Engineer: A methionine, next to a proline in a loop between helices, marks this site on a CRM domain-containing protein from Methanocella. The binder is an antibody Fv.

The target sequence is: METKRILELRGQAAKIEASTHVGKNGVTPSLIDELKRQLKDNKLIKVKLLKSAVEAMPREELAKELAEKTRSELIEVKGNTVVLFKR

The starting design is: VH: QVQLVQSGAEVKKPGASVKVSCKASGYTFKKAAVHWVRQAPGQGLEWMGRIYPKSGITKYAPRLQDRVTMTRDTSTSTVYMELSSLRSEDTAVYYCARQEYGKNENEKTLFYWGQGTTVTVSS VL: DVVMTQSPLSLPVTLGQPASISCKSSQSLYLPGLDNFVNWFQQRPGQSPRRLIYKVSIRDSGVPDRFSGSGSGTDFTLKISRVEAEDVGVYYCMQDLRPPYTFGQGTRLEIK

This is the structural model for those sequences.
Amino acid sequence: METKRILELRGQAAKIEASTHVGKNGVTPSLIDELKRQLKDNKLIKVKLLKSAVEAMPREELAKELAEKTRSELIEVKGNTVVLFKR
Amino acid sequence: QVQLVQSGAEVKKPGASVKVSCKASGYTFKKAAVHWVRQAPGQGLEWMGRIYPKSGITKYAPRLQDRVTMTRDTSTSTVYMELSSLRSEDTAVYYCARQEYGKNENEKTLFYWGQGTTVTVSS
Amino acid sequence: DVVMTQSPLSLPVTLGQPASISCKSSQSLYLPGLDNFVNWFQQRPGQSPRRLIYKVSIRDSGVPDRFSGSGSGTDFTLKISRVEAEDVGVYYCMQDLRPPYTFGQGTRLEIK
Repeated sequence: METKRILELRGQAAKIEASTHVGKNGVTPSLIDELKRQLKDNKLIKVKLLKSAVEAMPREELAKELAEKTRSELIEVKGNTVVLFKR
Repeated sequence: QVQLVQSGAEVKKPGASVKVSCKASGYTFKKAAVHWVRQAPGQGLEWMGRIYPKSGITKYAPRLQDRVTMTRDTSTSTVYMELSSLRSEDTAVYYCARQEYGKNENEKTLFYWGQGTTVTVSS
Repeated sequence: DVVMTQSPLSLPVTLGQPASISCKSSQSLYLPGLDNFVNWFQQRPGQSPRRLIYKVSIRDSGVPDRFSGSGSGTDFTLKISRVEAEDVGVYYCMQDLRPPYTFGQGTRLEIK
């Protein structure tokens, strides 16, 4: 994905709210199923990482696993939020 | 500063199991990952898996996942790697390696290796 | 599995001269939002490995500034600007994007 496109998607993501949270159980199959549904509907989504999730494993690893298991592109990791995109 | 101290050398017969310990001493409140990496004589490095000691969450190399188990004891700041059904090709030095993270993960990470544990598998 | 290929495998260098080690991955190691997942390790004779560099170019604490890393995607380089006697050992690149994490074959640096 080109840098210009990533910056455009980050600009769009600034205007959306996190709809789903990752908690102490981390990246579960049911969470992945829900995120896949949201990506199908909305293409660009924001996910919030709760403190309990980041205590269990690093934000970076949570973001990697979310992108991999949803088969989406990671657009941004900012604070405790993760932005995913699928086309 | 964290020091990683591993258990002593082991000599095993084929078919046995070995359990290697890795104790973190010093200040260890930080979030961390502990990797296990082995090195056969005269060979390179092979990643075996990783455990997050606080949560106990593990990931194993697929080639070893049927034979390796990683566990931890949070009260003693110790992680363990157990390898079962040993073969002669499992003869290696086994290292634990600890990656520490800052609170917000924007701080520099720190990475420490244990001294290694020689495991020899021979009949 | 991601294959990490180092070159050269043997690197004789004159003291005070620069050294350069290449590492190529079979897949891109870049992840938008998180950069590239490449580490460099040094293993001196008879010792445990020591991490020198992570995320391509960030030196670990206590690593001399004569060590630098660069690259992106599939092509990565470790450079030593002026080789010292203490730099003798084997150098490994490693990817930590996709499990199983994998190392290059190693580059043996020697003083000639």

Analyst: That methionine is M57. Target residues go unprefixed, while H: and L: mark the binder's heavy and light chains, each numbered sequentially. All structures and binding outcomes here are computed, with no experiment behind them.

Engineer: The first variant pairs H:I57F in CDR-H2 with L:G33A in CDR-L1. The isoleucine only grazes A56 and M57, as the glycine does R10, I75 and V77. Is predicted binding worse or better?

Analyst: Better, and this becomes the baseline. H:F57 lies against N25, G26, A56 and M57, while L:A33 meets the strand residues L74 and E76. Both seem to fill loosely occupied space, though this variant cannot divide the credit.

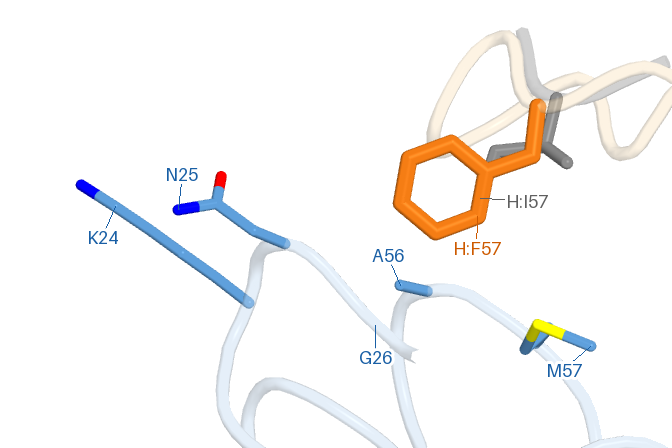
H:I57F is shown with K24, N25, G26, A56 and M57, with the old side chain gray, the new one orange and target residues blue. Each close-up shows one of several predicted models, with close polar atoms joined by dashes; the text counts only contacts that most of the models share.

Engineer: H:N104 in CDR-H3 hydrogen-bonds to R59 through its own backbone. Does H:N104D improve predicted affinity?

Analyst: No, it holds about steady, and the baseline stays. The bond persists, plausibly because it needs no particular side chain, and the aspartate forms no salt bridge with R59.

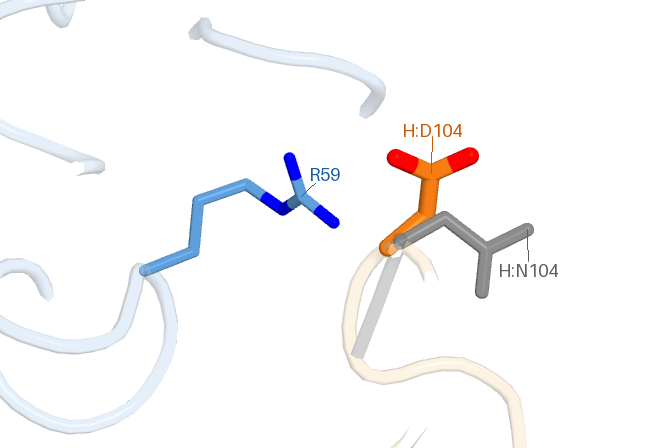
H:N104D is shown beside R59.

Engineer: H:E105 rests against P58 and R59, forming a salt bridge with R59 and a hydrogen bond to its backbone. What is the verdict on H:E105W?

Analyst: Unfavourable; modelled binding goes down, so the glutamate stays. Tryptophan leaves R59, hydrogen-bonds to the E55 backbone and covers A56, M57 and P58. Its bulk may sit awkwardly on a loop that CDR-H2 already occupies.

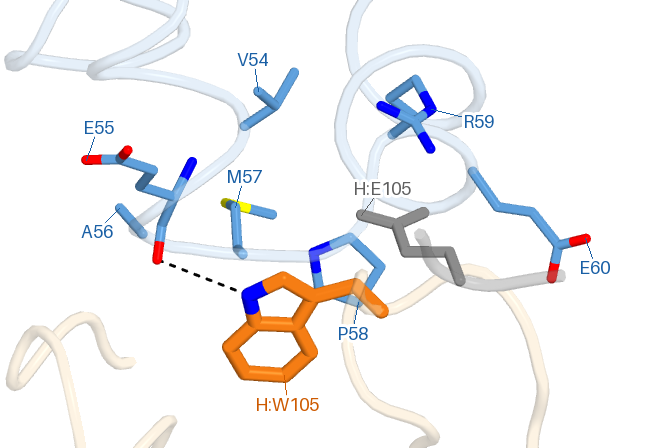
H:E105W is shown with the target stretch from V54 to E60.

Engineer: H:K54 only brushes E55, while H:F57 touches N25, G26, A56 and M57. Is binding worse or better with H:K54H and H:F57T?

Analyst: Far worse in the prediction, and both are dropped. Histidine brushes E55 much as lysine does, but threonine has no lasting target contact. Losing the ring that spans two target loops is the likelier cause, although the mutations are not separated.

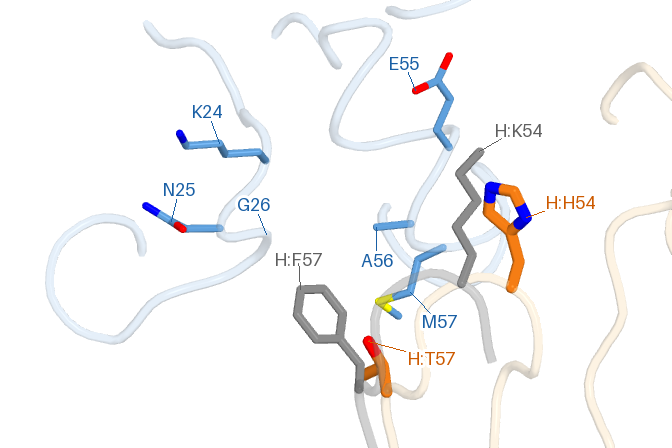
H:F57T and H:K54H are shown with N25, G26, E55, A56 and M57.

Engineer: H:G102 has no stable contact with the target, and L:P32 touches the helix residue I6. Do H:G102P and L:P32I improve affinity?

Analyst: Yes, predicted affinity improves, and both join the baseline. L:I32 reaches M1 and E73 as well as I6, L:A33 gains a backbone-to-backbone hydrogen bond with L74, and L:L97 and L:R98 meet E68. Replacing proline may let CDR-L1 settle against the strand. H:P102 still makes no steady contact, but could contribute by stiffening CDR-H3.

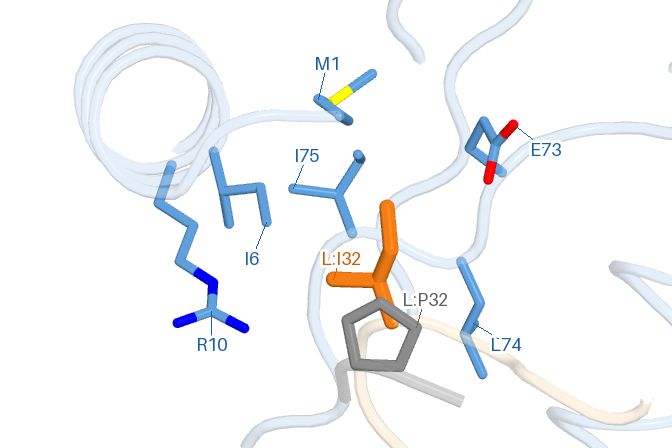
L:P32I is shown with M1, I6, E73 and L74.

Engineer: In this baseline H:R50 forms a salt bridge with E65, and L:A33 sits against L74 and E76. How do you judge H:R50N with L:A33W?

Analyst: Unfavourably; computed binding falls, and neither is kept. The salt bridge disappears, and tryptophan touches R10, E76 and V77 without the backbone bond to L74. CDR-H2 also loses contacts with A56 and E61. The missing charge, crowding at the strand, or both could be responsible.

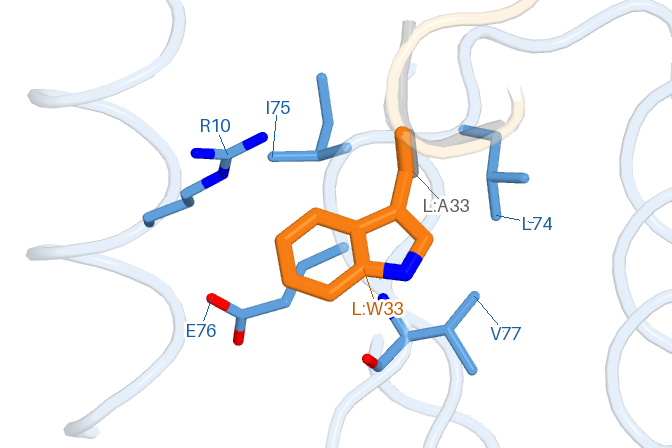
L:A33W is shown with R10, L74, E76 and V77.

Engineer: L:V56 in CDR-L2 makes no lasting target contact. Is binding worse or better with L:V56A?

Analyst: Better, by prediction, so it is carried forward. The alanine makes no lasting contact either, and the contacts do not explain the gain.

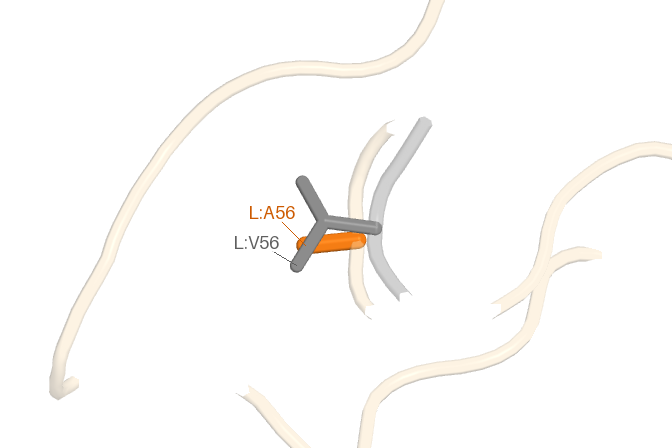
L:V56A is shown with no target residue near enough to draw.

Engineer: L:F37 leans on K64, and L:L97 in CDR-L3 on K64 and E68. Do L:F37Y and L:L97E improve affinity?

Analyst: No, predicted affinity drops sharply, and the baseline stands. Tyrosine keeps K64 and adds a hydrogen bond to E60, but glutamate scarcely reaches K64. L:L31 also loses K64, and H:F57 loses N25 and M57. Trading leucine's packing for a negative charge near E68 is a plausible cause, though the tyrosine may share the blame.

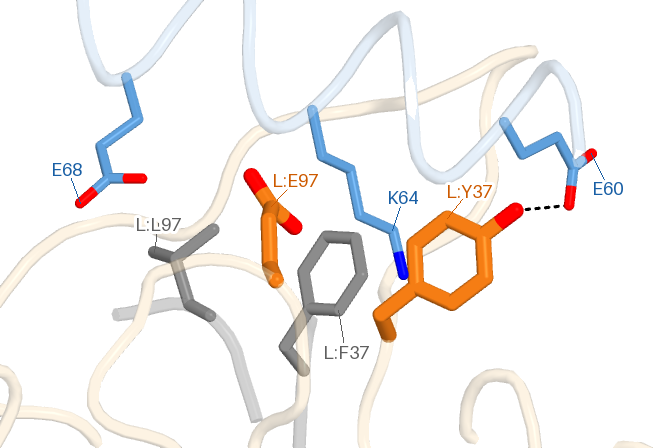
L:F37Y and L:L97E are shown with E60, K64 and E68.

Engineer: At this point H:E105 has just its salt bridge with R59. What verdict would you give H:E105P?

Analyst: Neutral; modelled binding is about flat, and the mutation is not adopted. Proline has no steady target contact, so the bridge appears dispensable. That suggests the earlier tryptophan suffers from its own bulk or placement more than from the missing charge.

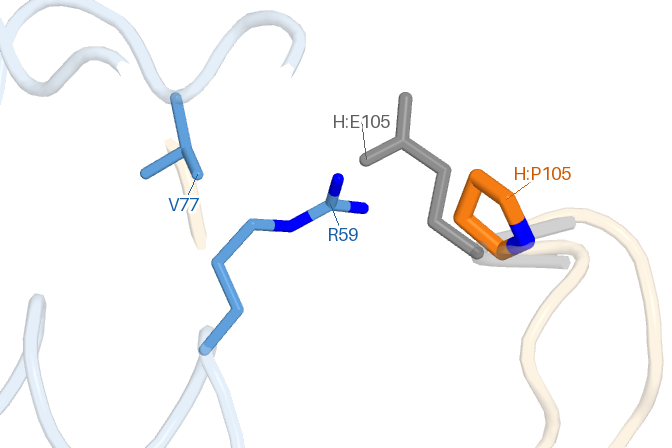
H:E105P is shown with R59 and V77.

Engineer: H:Y52 lies against M57, P58 and E61 and hydrogen-bonds to E61. L:R98 touches E68 and forms a salt bridge with it. Is binding worse or better with H:Y52F and L:R98H?

Analyst: Neither; the prediction is essentially unchanged, and so the baseline stays. Phenylalanine keeps the packing without the hydrogen bond, and histidine hydrogen-bonds to E68. The ring at H:52 probably matters more than its hydroxyl, and E68 seems to accept another polar partner.

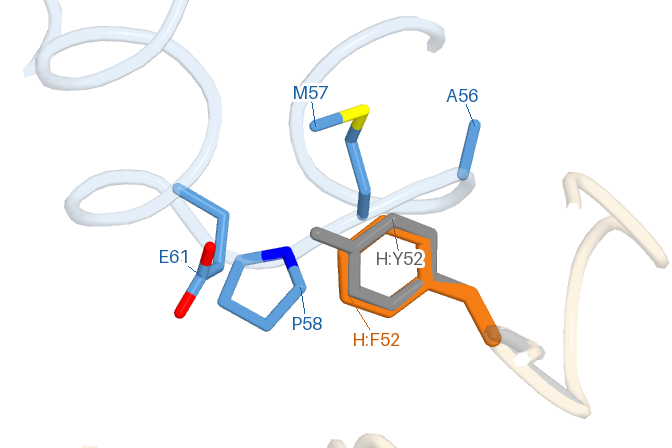
H:Y52F is shown with A56, M57, P58 and E61.

Engineer: H:Y52 therefore still covers M57, P58 and E61, while H:F57 touches N25, A56 and M57. Does H:Y52G with H:F57W improve affinity?

Analyst: No, expected affinity drops, and both are discarded. Glycine offers no stable contact, and tryptophan takes over M57, P58 and E61 while leaving N25 and A56. One large ring apparently cannot do the work of two.

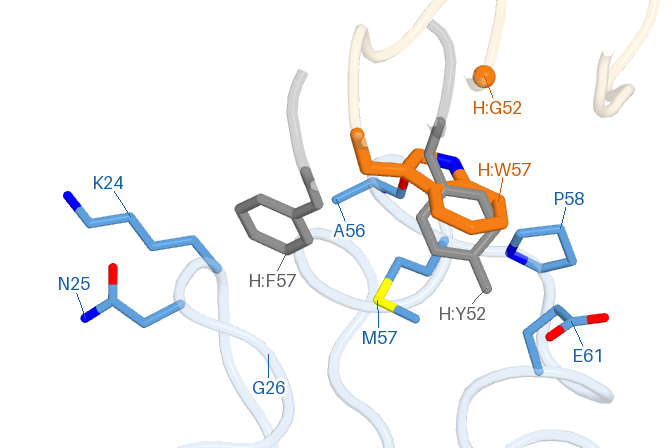
H:F57W and H:Y52G are shown with N25, A56, M57, P58 and E61.

Engineer: L:A33 contacts L74 and E76, with its backbone bonded to that of L74. What is the verdict on the reversion L:A33G?

Analyst: Unfavourable; predicted binding goes down, so alanine stays. Glycine merely grazes R10, and the backbone bond is gone. This variant isolates the alanine's value: its methyl group probably supplies packing and restrains the backbone in a shape that suits the strand.

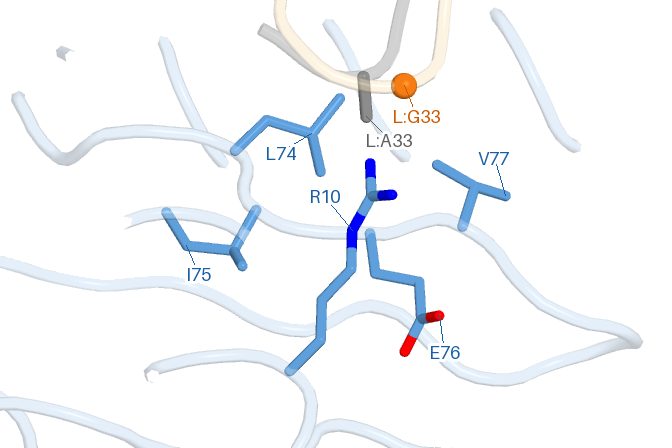
L:A33G is shown with R10, L74 and E76.

Engineer: L:I32 touches M1, I6 and E73, and L:L34 touches E60, L74 and V77. Is binding worse or better with L:I32T and L:L34V?

Analyst: Worse, as modelled, and neither is kept. Threonine loses M1, though it contacts I6 and L74 and hydrogen-bonds to E73. Valine hardly reaches E60 and L74, and the intervening L:A33 loses its backbone bond. The smaller side chains may seat the loop less firmly, but their separate effects are unknown.

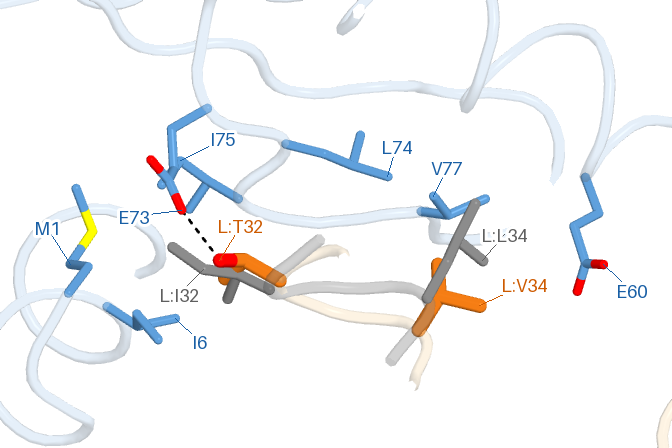
L:I32T and L:L34V are shown with M1, I6, E60, E73, L74 and V77.

Engineer: With L:I32 back on M1, I6 and E73, and L:F37 on K64, do L:I32W and L:F37R improve affinity?

Analyst: No, computed affinity falls steeply, and the baseline holds. Tryptophan shifts to E2, T3 and I6. Arginine gains a salt bridge with E60 but brings positive charge close to K64. Meanwhile L:L31 loses K64 and L74, and H:K31 loses its hydrogen bond to the V54 backbone. Repulsion, excess bulk or both may be unseating the binder.

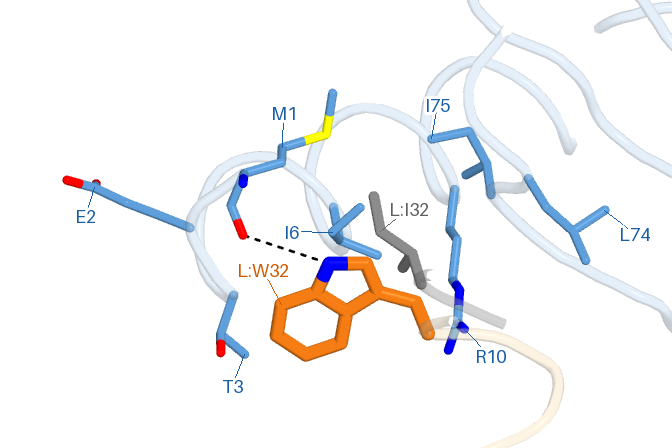
L:I32W is shown with M1, E2, T3 and I6.

Engineer: L:L34 rests against E60, L74 and V77. How do you judge L:L34Q?

Analyst: Neutral; predicted binding is roughly level, and leucine stays. Glutamine loses V77 but keeps L74 and hydrogen-bonds to the E60 backbone. Taken with the valine variant, this hints that reach matters more here than a purely hydrophobic side chain.

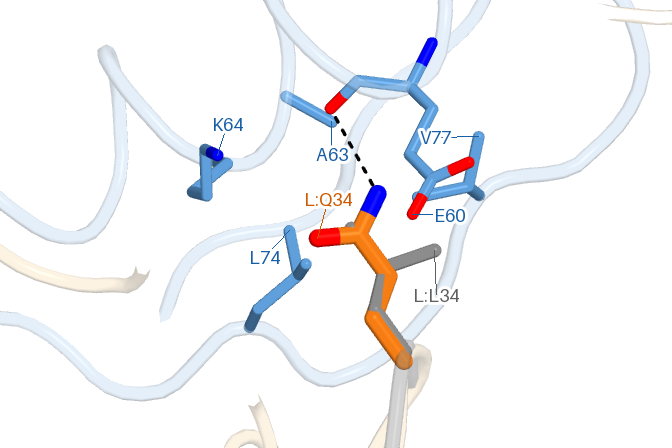
L:L34Q is shown with E60, L74 and V77.

Engineer: L:L31 nestles against K64 and L74. Is binding worse or better with L:L31Y?

Analyst: Worse in the prediction, so it is rejected. Tyrosine keeps L74, reaches A67 and E68 and hydrogen-bonds to E68, but it gives up K64, and L:I32 loses M1. The longer side chain probably fits less well between helix and strand, despite the added bond.

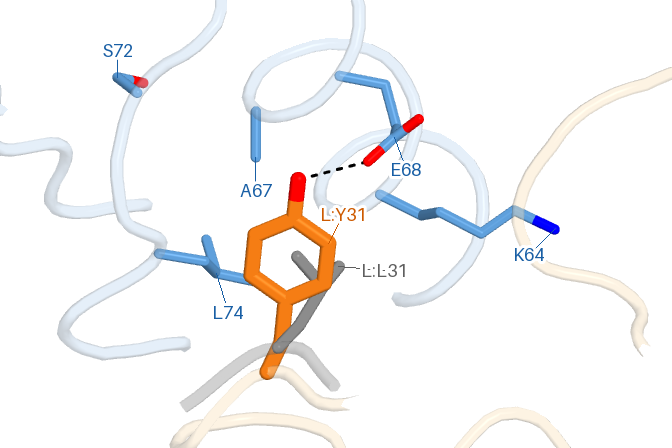
L:L31Y is shown with K64, A67, E68 and L74.

Engineer: Which design comes out best overall?

Analyst: The one carrying H:I57F, H:G102P, L:P32I, L:G33A and L:V56A. It is predicted to bind far better than the start, with a confidently modelled interface.

Its sequence is: VH: QVQLVQSGAEVKKPGASVKVSCKASGYTFKKAAVHWVRQAPGQGLEWMGRIYPKSGFTKYAPRLQDRVTMTRDTSTSTVYMELSSLRSEDTAVYYCARQEYPKNENEKTLFYWGQGTTVTVSS VL: DVVMTQSPLSLPVTLGQPASISCKSSQSLYLIALDNFVNWFQQRPGQSPRRLIYKASIRDSGVPDRFSGSGSGTDFTLKISRVEAEDVGVYYCMQDLRPPYTFGQGTRLEIK

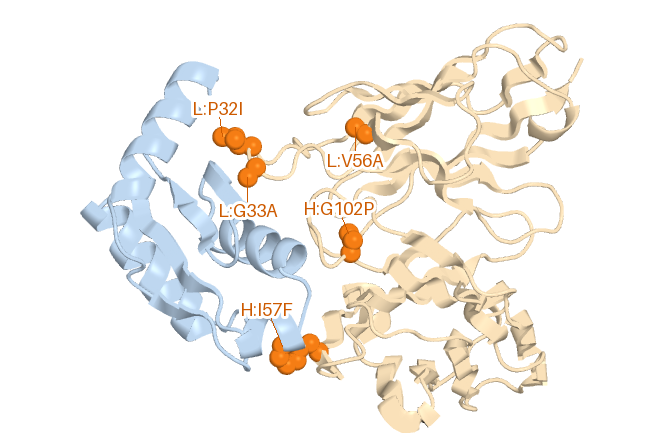
The final complex is shown with the target pale blue, the binder pale orange and side chains that differ from the start as orange spheres.

Engineer: What does this target want from a binder?

Analyst: The predictions favour two well-packed patches. Around M57 and P58, they favour a pair of aromatic rings: phenylalanine at H:57, and tyrosine or phenylalanine at H:52. Along the L74 strand, they favour a closely fitted CDR-L1, with leucine at L:31, isoleucine at L:32, a small alanine at L:33 bonding through its backbone, and the reach of leucine or glutamine at L:34.

Nearby, the best design sets nonpolar L:F37 and L:L97 against K64, and pairs L:K55 with E60 and L:R98 with E68. The salt bridge to R59 looks optional, and alanine at L:56 is favoured for no visible reason.

The predictions argue against stripping the CDR-H2 rings, and against glycine at L:33, tyrosine at L:31 or tryptophan at H:105. Less certainly, since the evidence comes from paired mutations, they discourage tryptophan at L:32 or L:33 and like charges beside K64 or E68. A new hydrogen bond or salt bridge is generally a poor trade here when it disturbs the packing around it.